Refining an antibody Fv against a RelE/ParE family toxin

The surface this antibody covers is made of helices and a neighbouring strand, with hydrophobic patches set among charged side chains. It belongs to a RelE/ParE family toxin from a type II toxin-antitoxin system of Myxococcota.

Target sequence: MKTIEFAPAARAELDAAADRYEMERPGRGARFYAAVERTVKMIVQFPAVGPLFPGIRADLGVRRRIVRGFPFVVGYRVIAETIRIEAVAHMHRRPGYWRSRVR

Starting antibody: VH: EVQLVESGAEVKKPGSSVKVSCMASGGIFRYRSISWVRQAPGQGLEWMGGILPIFDIVNYAQKFQGRVTITADASTSTVYMELSSLRSEDTAVYYCARVKYMYPDGRYYAYLDVWGQGTTVTVSS VL: QSALTQPASLSGSPGQSITISCSGSSSDVGGYNAVSWYQQHPGKAPKLIIYDVSKRPSGVSDRLSGSKSGTTASLTISGLQAEDEADYYCSSGASNTGWVFGGGTKLTVL

Structure prediction before any mutation:
Amino acid sequence: MKTIEFAPAARAELDAAADRYEMERPGRGARFYAAVERTVKMIVQFPAVGPLFPGIRADLGVRRRIVRGFPFVVGYRVIAETIRIEAVAHMHRRPGYWRSRVR
Amino acid sequence: EVQLVESGAEVKKPGSSVKVSCMASGGIFRYRSISWVRQAPGQGLEWMGGILPIFDIVNYAQKFQGRVTITADASTSTVYMELSSLRSEDTAVYYCARVKYMYPDGRYYAYLDVWGQGTTVTVSS
Amino acid sequence: QSALTQPASLSGSPGQSITISCSGSSSDVGGYNAVSWYQQHPGKAPKLIIYDVSKRPSGVSDRLSGSKSGTTASLTISGLQAEDEADYYCSSGASNTGWVFGGGTKLTVL
Repeated sequence: MKTIEFAPAARAELDAAADRYEMERPGRGARFYAAVERTVKMIVQFPAVGPLFPGIRADLGVRRRIVRGFPFVVGYRVIAETIRIEAVAHMHRRPGYWRSRVR
Repeated sequence: EVQLVESGAEVKKPGSSVKVSCMASGGIFRYRSISWVRQAPGQGLEWMGGILPIFDIVNYAQKFQGRVTITADASTSTVYMELSSLRSEDTAVYYCARVKYMYPDGRYYAYLDVWGQGTTVTVSS
Repeated sequence: QSALTQPASLSGSPGQSITISCSGSSSDVGGYNAVSWYQQHPGKAPKLIIYDVSKRPSGVSDRLSGSKSGTTASLTISGLQAEDEADYYCSSGASNTGWVFGGGTKLTVL
């Protein structure tokens, strides 16, 4: 099974979104974290199935998976035996706003 | 309010191991990183490693690689730090602390917002 | 990781202002990481007093302020009081692998 790593900015995006949801409604932050957890577990099981992330050069191999129940996607790539989570991005942000993280 | 409560003081012999626990009360335990920081008598703070419990992602400071093991039990909201092959130089207070990450203006930022009370580990013959 | 440099000790008189410096590389202070400050009284755990360079957690006195210029972060304590006598640590942390503490500053109130 491949190991998981979060890019620092992706980790901050995850925590910031969860904090916002928790402020809107107690318990919603925890549900957001759980939804992201399920998404990352699916990525670990099927790393090649996620479609390429729009707005990112295809040769970088950056893929995306939707976080069910929330308007977020997880952007990731496979580097050797590691799955690196590059973004936890709101769907309404411009695709590829985090392009510089993957050079 | 989140609180981190650590296990009690330990007295150990050289060559043995110690396992310190850090239990979170309240908050969203399994989703926040916990770091371990130690402080030898009269010395500064020294980061040992940390864990993100939800994904079992663990990182260790190079100095402790091979001697430290950090684990988590989400069912009890507890993180453990085990230090093996103890020496007298490992006499210190061991703190757990919760990491908070922010990304307020396109730059990533992290800090230790909640600290445990500390666990004194004494290594003596 | 680069060290964060703090003076080992500083002293001040009650009512004065004192500034504790924390110097590092541009990546430690001016780059991706913002500096946080921790206060530690003898026998106690460290306590977060400044985060994100200049922000105070709830319950921290407004006599404590933080700033940054270039590769130096600063903690200023105005109206110095006896309870400010403590050790002060700056820190920069980007991830679980990037945590760096300054060596600490012992502040004495004379």

Numbering runs sequentially along each chain and follows no antibody scheme. Nothing here is measured in a lab: both the structures and the verdicts on binding are computed. Each step is compared with the working design, the best one found up to that point.

1. Let's talk about heavy-chain K100E/Y103V. K100 forms a salt bridge with target D19, while Y103 rests against target A9, A12 and R101 and hydrogen-bonds to that arginine. The pair is predicted to hurt binding and is dropped. E100 puts a negative charge beside target D15 and D19, and V103 reaches only target A12. Charge repulsion and lost packing are both plausible causes.

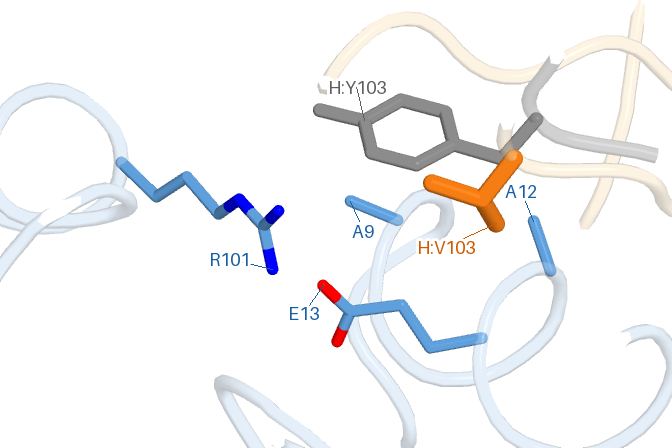
Heavy-chain Y103V, with the old side chain in gray, the new one in orange, and target A9, A12, E13 and R101 in blue. Here and below, any dashes link polar atoms that lie close in one sampled model; the description keeps to bonds found in a majority of the models.

2. In heavy-chain I28L/Y31R/Y103A, I28 and Y31 both start against target A30 and Y33, Y31 also has a backbone hydrogen bond with target R11, and Y103 covers target A9, A12 and R101. Carrying these substitutions, the antibody forms a weaker predicted interaction than the working design, which stays. L28 adds target E22 and G29, but R31 keeps only target Y33, and A103 only target A12. Losing both rings may outweigh anything the leucine gains.

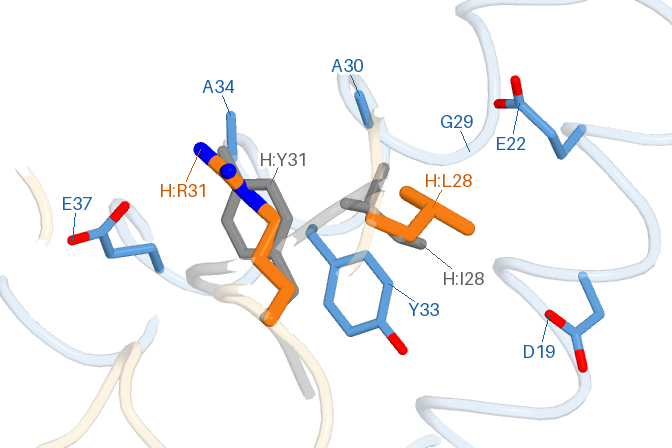
Heavy-chain Y31R and I28L, with target residues including E22, G29, A30 and Y33.

3. Heavy-chain S33D/K100Y/Y103Q replaces a serine that grazes target R11, the lysine paired with target D19, and the tyrosine over target A9, A12 and R101. On this combination, predicted binding is essentially unaffected, and nothing is kept. D33 forms a salt bridge with target R11, Y100 hydrogen-bonds to target D19, and Q103 touches target A9. The new charge pair may offset what the other positions give up.

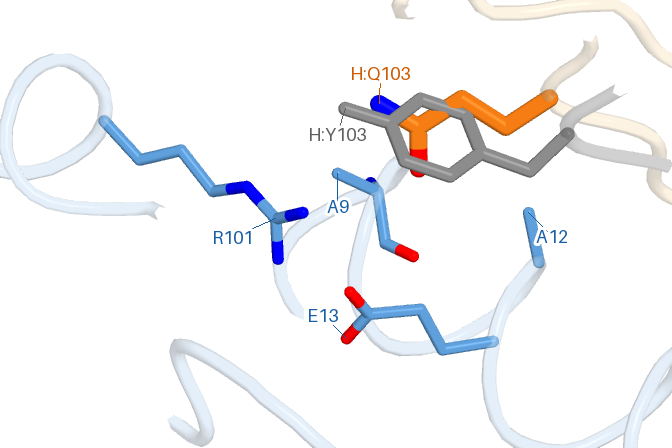
Heavy-chain Y103Q beside target A9, A12, E13 and R101.

4. Let's turn to heavy-chain R30M/Y31F. R30 makes a salt bridge with target E37, and Y31 contacts target R11, A30 and Y33. The pair makes no real difference to modelled binding and is left behind. M30 has no lasting contact, while F31 loses the backbone hydrogen bond but still lies against target A30 and Y33. This suggests that the salt bridge is dispensable here and that phenylalanine can supply the tyrosine's packing.

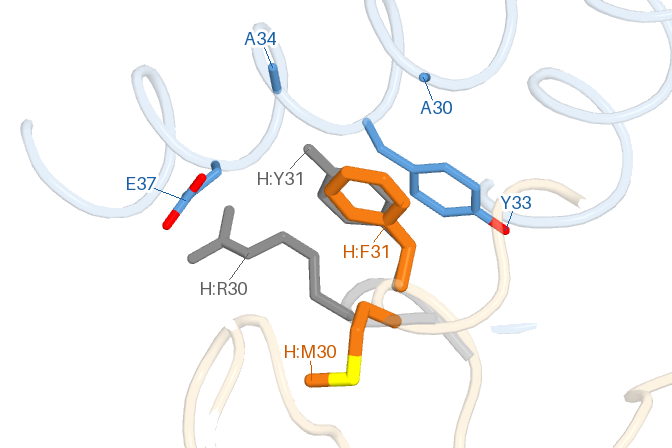
Heavy-chain Y31F and R30M with target A30, Y33, A34 and E37.

5. Heavy-chain I28G/F55L changes the isoleucine against target A30 and Y33 and the phenylalanine seated among target I4, F6, E37 and V40. With this pair, the predicted interaction is far weaker than that of the working design, which stands. The antibody cannot be placed reliably, so there are no new contacts to read. Both substitutions remove hydrophobic surface, and glycine may also loosen its loop.

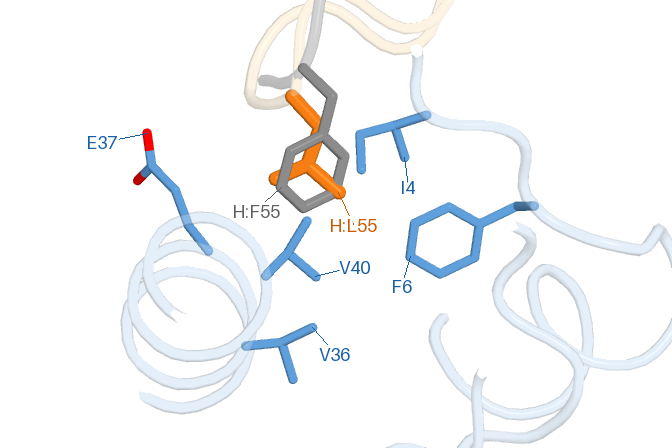
Heavy-chain F55L with target I4, F6, V36, E37 and V40.

6. Heavy-chain I54M/Y108W alters the residues lying against target E37 and P8, respectively. In this case predicted binding improves, and the variant becomes the working design. M54 reaches target F6 as well as E37, and W108 stays on target P8. Nearby, heavy-chain Y31 gains a hydrogen bond to target E37, while heavy-chain R32 loses its links to target D19 and Y33. A flexible methionine may fill the space better, and a broader ring may suit the proline, but their shares cannot be separated.

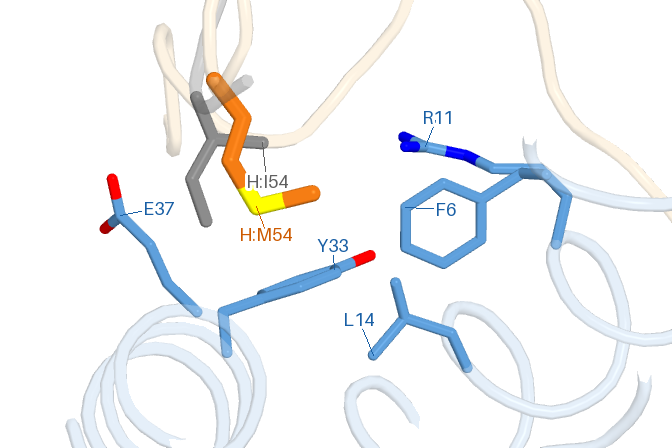
Heavy-chain I54M among target F6, R11, L14, Y33 and E37.

7. Let's look at heavy-chain I28L/R32K/Y103F. At this point I28 touches target A30 and Y33, R32 pairs with target D15, and Y103 contacts target A9 and hydrogen-bonds to target R101. The set is predicted to help binding and joins the working design. L28 keeps the same partners, K32 hydrogen-bonds to target Y33, and F103 lies along target A9, A12 and E13. Small alanines leave room on a helix for a flat, nonpolar ring, which may be part of the gain.

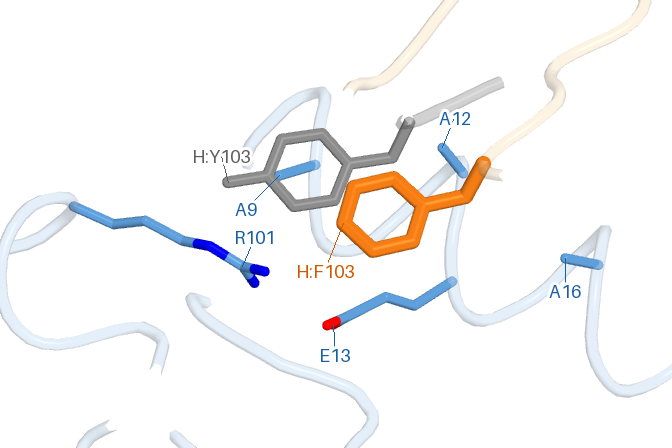
Heavy-chain Y103F beside target A9, A12, E13, A16 and R101.

8. Heavy-chain S33W/M102W replaces a serine now hydrogen-bonded to target R11 and a methionine that only brushes target A12. Carrying both tryptophans, the antibody is expected to bind far more weakly than the working design, so they are discarded. W33 loses the hydrogen bond and merely skims the arginine, and W102 finds no stable partner. The bulky rings may disturb the loops while adding little interface.

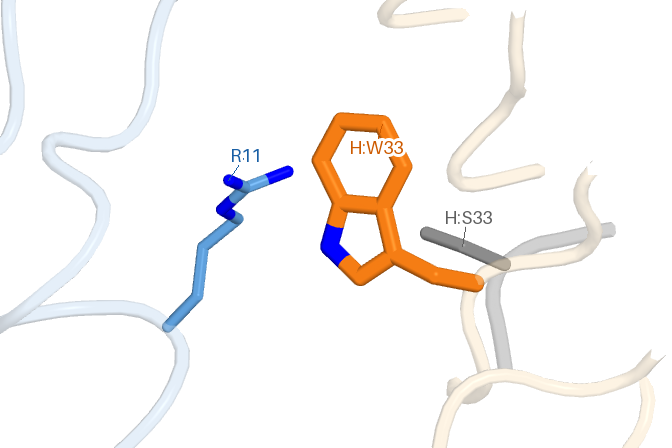
Heavy-chain S33W next to target R11.

9. In heavy-chain Y31L/F55L, the original tyrosine contacts target R11, Y33 and E37, and the phenylalanine sits against target I4, E37, V40 and K41. As for this pair, predicted binding suffers badly, and it is rejected. No dependable model of the complex emerges. F55L is shared with step 5, which hints that leucine cannot replace this ring, although it is never tested alone.

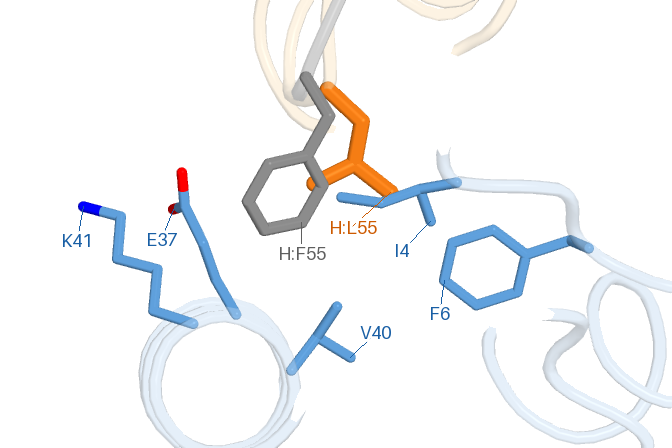
Heavy-chain F55L, overlaid on the earlier design's pose, with target I4, F6, E37, V40 and K41.

10. Let's talk about heavy-chain I34Y/V99I with light-chain S95A, all at positions without consistent target contact. They leave predicted binding about where it was and are not adopted. The new side chains also stay off the target, probably explaining why so little changes.

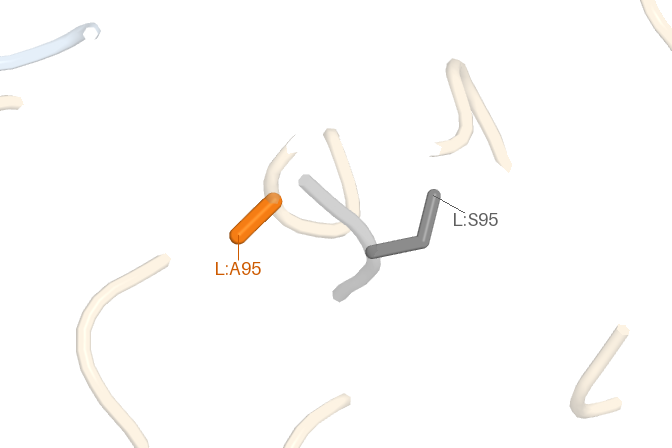
Light-chain S95A, with no target residue near enough to draw.

11. Heavy-chain R30D/F103L changes an arginine paired with target E37, though close to the positive target K41, and the ring along target A9, A12 and E13. With these substitutions, the modelled interaction is much weaker than that of the working design, which is retained. D30 makes no lasting contact, L103 loses target A9, and heavy-chain Y31 lets go of target E37. Since methionine is tolerated at heavy-chain position 30 in step 4, an acid near that glutamate or the lost ring seems a likelier cause than the missing salt bridge.

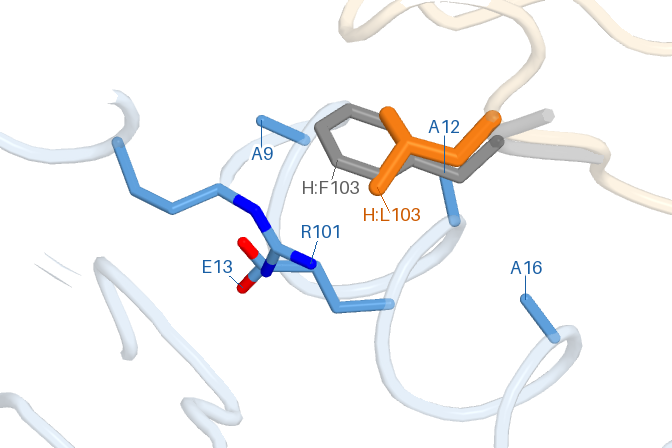
Heavy-chain F103L with target A9, A12, E13, A16 and R101.

12. Heavy-chain Y31W/F55V/I57L alters the tyrosine at target R11, Y33 and E37, the phenylalanine at target I4, E37, V40 and K41, and the isoleucine at target I4 and F6. Here computed binding suffers greatly, and the set is dropped. W31 still hydrogen-bonds to target E37, and L57 shifts to target E5 and F6, but V55 holds only target I4. Valine looks too short to span strand and helix, though the other substitutions may contribute.

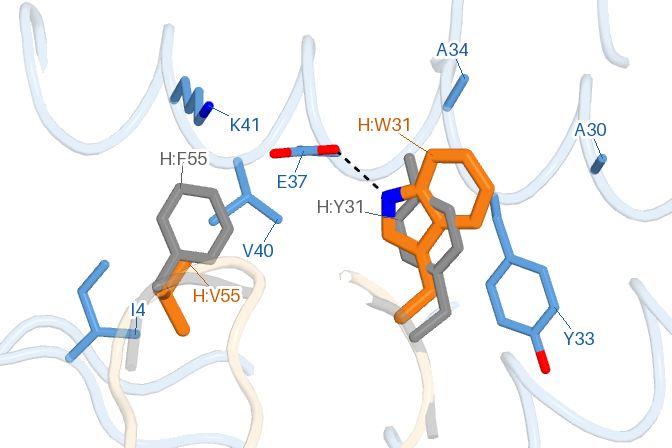
Heavy-chain Y31W and F55V, with target residues including I4, Y33, E37 and V40.

13. Let's consider heavy-chain L52I/Y101Q. L52 leans on target F6 and R11, and Y101 lies across target R11, A12 and D15. The pair is predicted to hurt binding severely and is set aside. I52 loses target F6, and Q101 loses target D15. Isoleucine branches closer to the backbone and glutamine lacks a broad ring, so each may fit less closely.

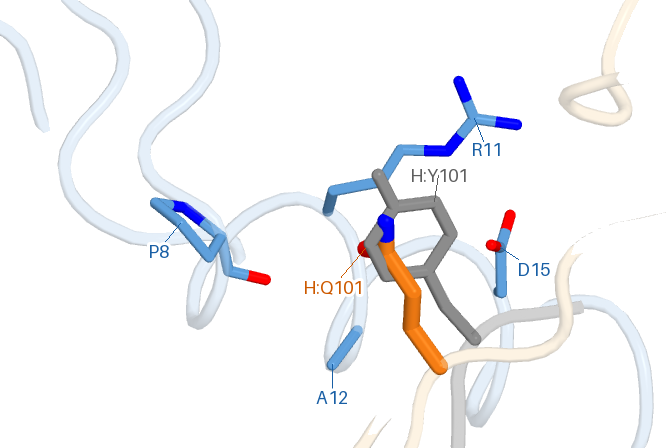
Heavy-chain Y101Q beside target P8, R11, A12 and D15.

14. Heavy-chain Y31L/K100R replaces the tyrosine contacting target R11, Y33 and E37 and the lysine paired with target D19. Carrying them, the antibody forms a far weaker predicted interaction than the working design, which remains in place. R100 preserves the salt bridge, whereas L31 has only a glancing contact with target R11. That points toward the lost tyrosine, without clearing the bulkier arginine.

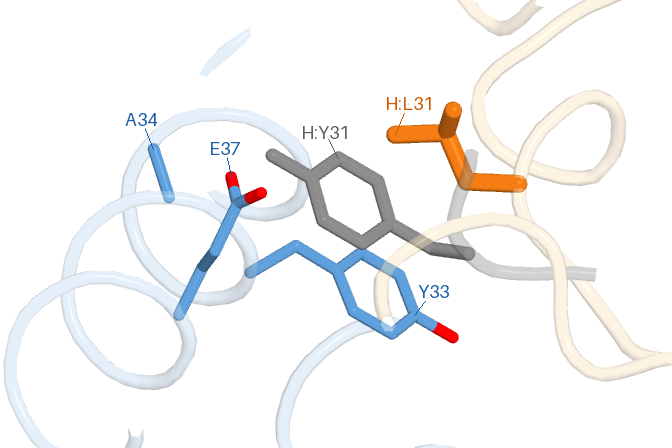
Heavy-chain Y31L with target Y33, A34 and E37.

15. Heavy-chain I34Y comes with light-chain V29I/S95A, and none of the original residues regularly meets the target. On the matter of these substitutions, predicted binding is essentially unaffected, and the working design stays. The replacements form no lasting contacts either, so they presumably lie outside the binding surface.

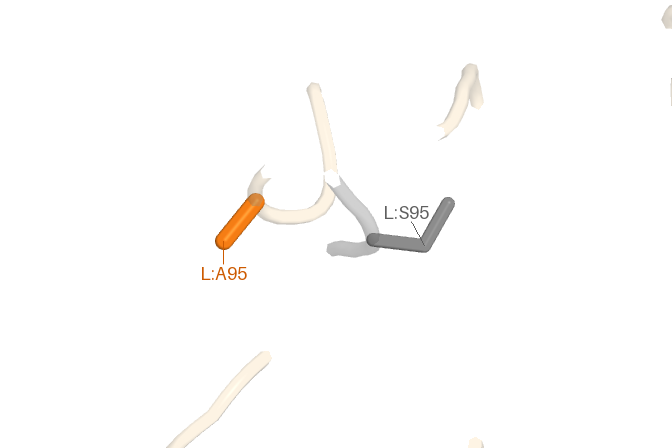
Light-chain S95A, too far from the target for any of its residues to appear.

16. Let's take heavy-chain R30K/L52V. R30 pairs with target E37 near target K41, and L52 touches target F6 and R11. The pair is expected to hurt binding greatly and is not kept. K30 retains the salt bridge, but V52 loses target F6, as isoleucine does in step 13. Leucine's reach may matter, although these modest contact changes do not fully explain so large a drop.

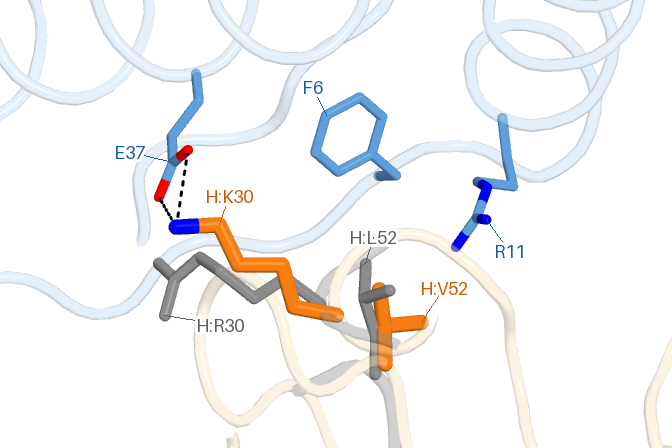
Heavy-chain L52V and R30K with target F6, R11 and E37.

The best design overall carries heavy-chain I28L/R32K/I54M/Y103F/Y108W, from steps 6 and 7. It is predicted to bind far better than the starting antibody, and its interface is modelled with confidence.

Final antibody: VH: EVQLVESGAEVKKPGSSVKVSCMASGGLFRYKSISWVRQAPGQGLEWMGGILPMFDIVNYAQKFQGRVTITADASTSTVYMELSSLRSEDTAVYYCARVKYMFPDGRWYAYLDVWGQGTTVTVSS VL: QSALTQPASLSGSPGQSITISCSGSSSDVGGYNAVSWYQQHPGKAPKLIIYDVSKRPSGVSDRLSGSKSGTTASLTISGLQAEDEADYYCSSGASNTGWVFGGGTKLTVL

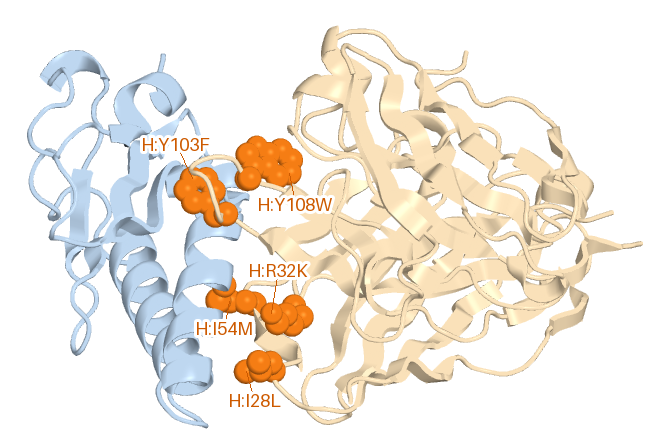
The whole final complex, with the target in pale blue, the antibody in pale orange, and side chains that differ from the start as orange spheres.

For this target, the predictions favor an interface carried by the heavy-chain loops. Because the substitutions come in groups, each single-position preference is an inference. Around target I4, F6, E37 and V40, the favored arrangement is a hydrophobic cluster with enough reach: heavy-chain L52, M54, F55 and I57. Along the helix from target P8 to D15, it is a row of aromatic rings: heavy-chain Y101, F103 and W108. Target Y33 suits heavy-chain L28 together with a ring at heavy-chain position 31, where tyrosine can also hydrogen-bond to target E37.

Among the polar contacts, the favored design has heavy-chain K100 facing target D19, heavy-chain K32 at target Y33, and a small polar residue, heavy-chain S33, at target R11. The predictions argue against aliphatic replacements at heavy-chain 31, 55 and 103, isoleucine or valine at 52, acids at 30 and 100, and paired tryptophans at 33 and 102. The substitutions tried away from the contact surface offer no predicted gain.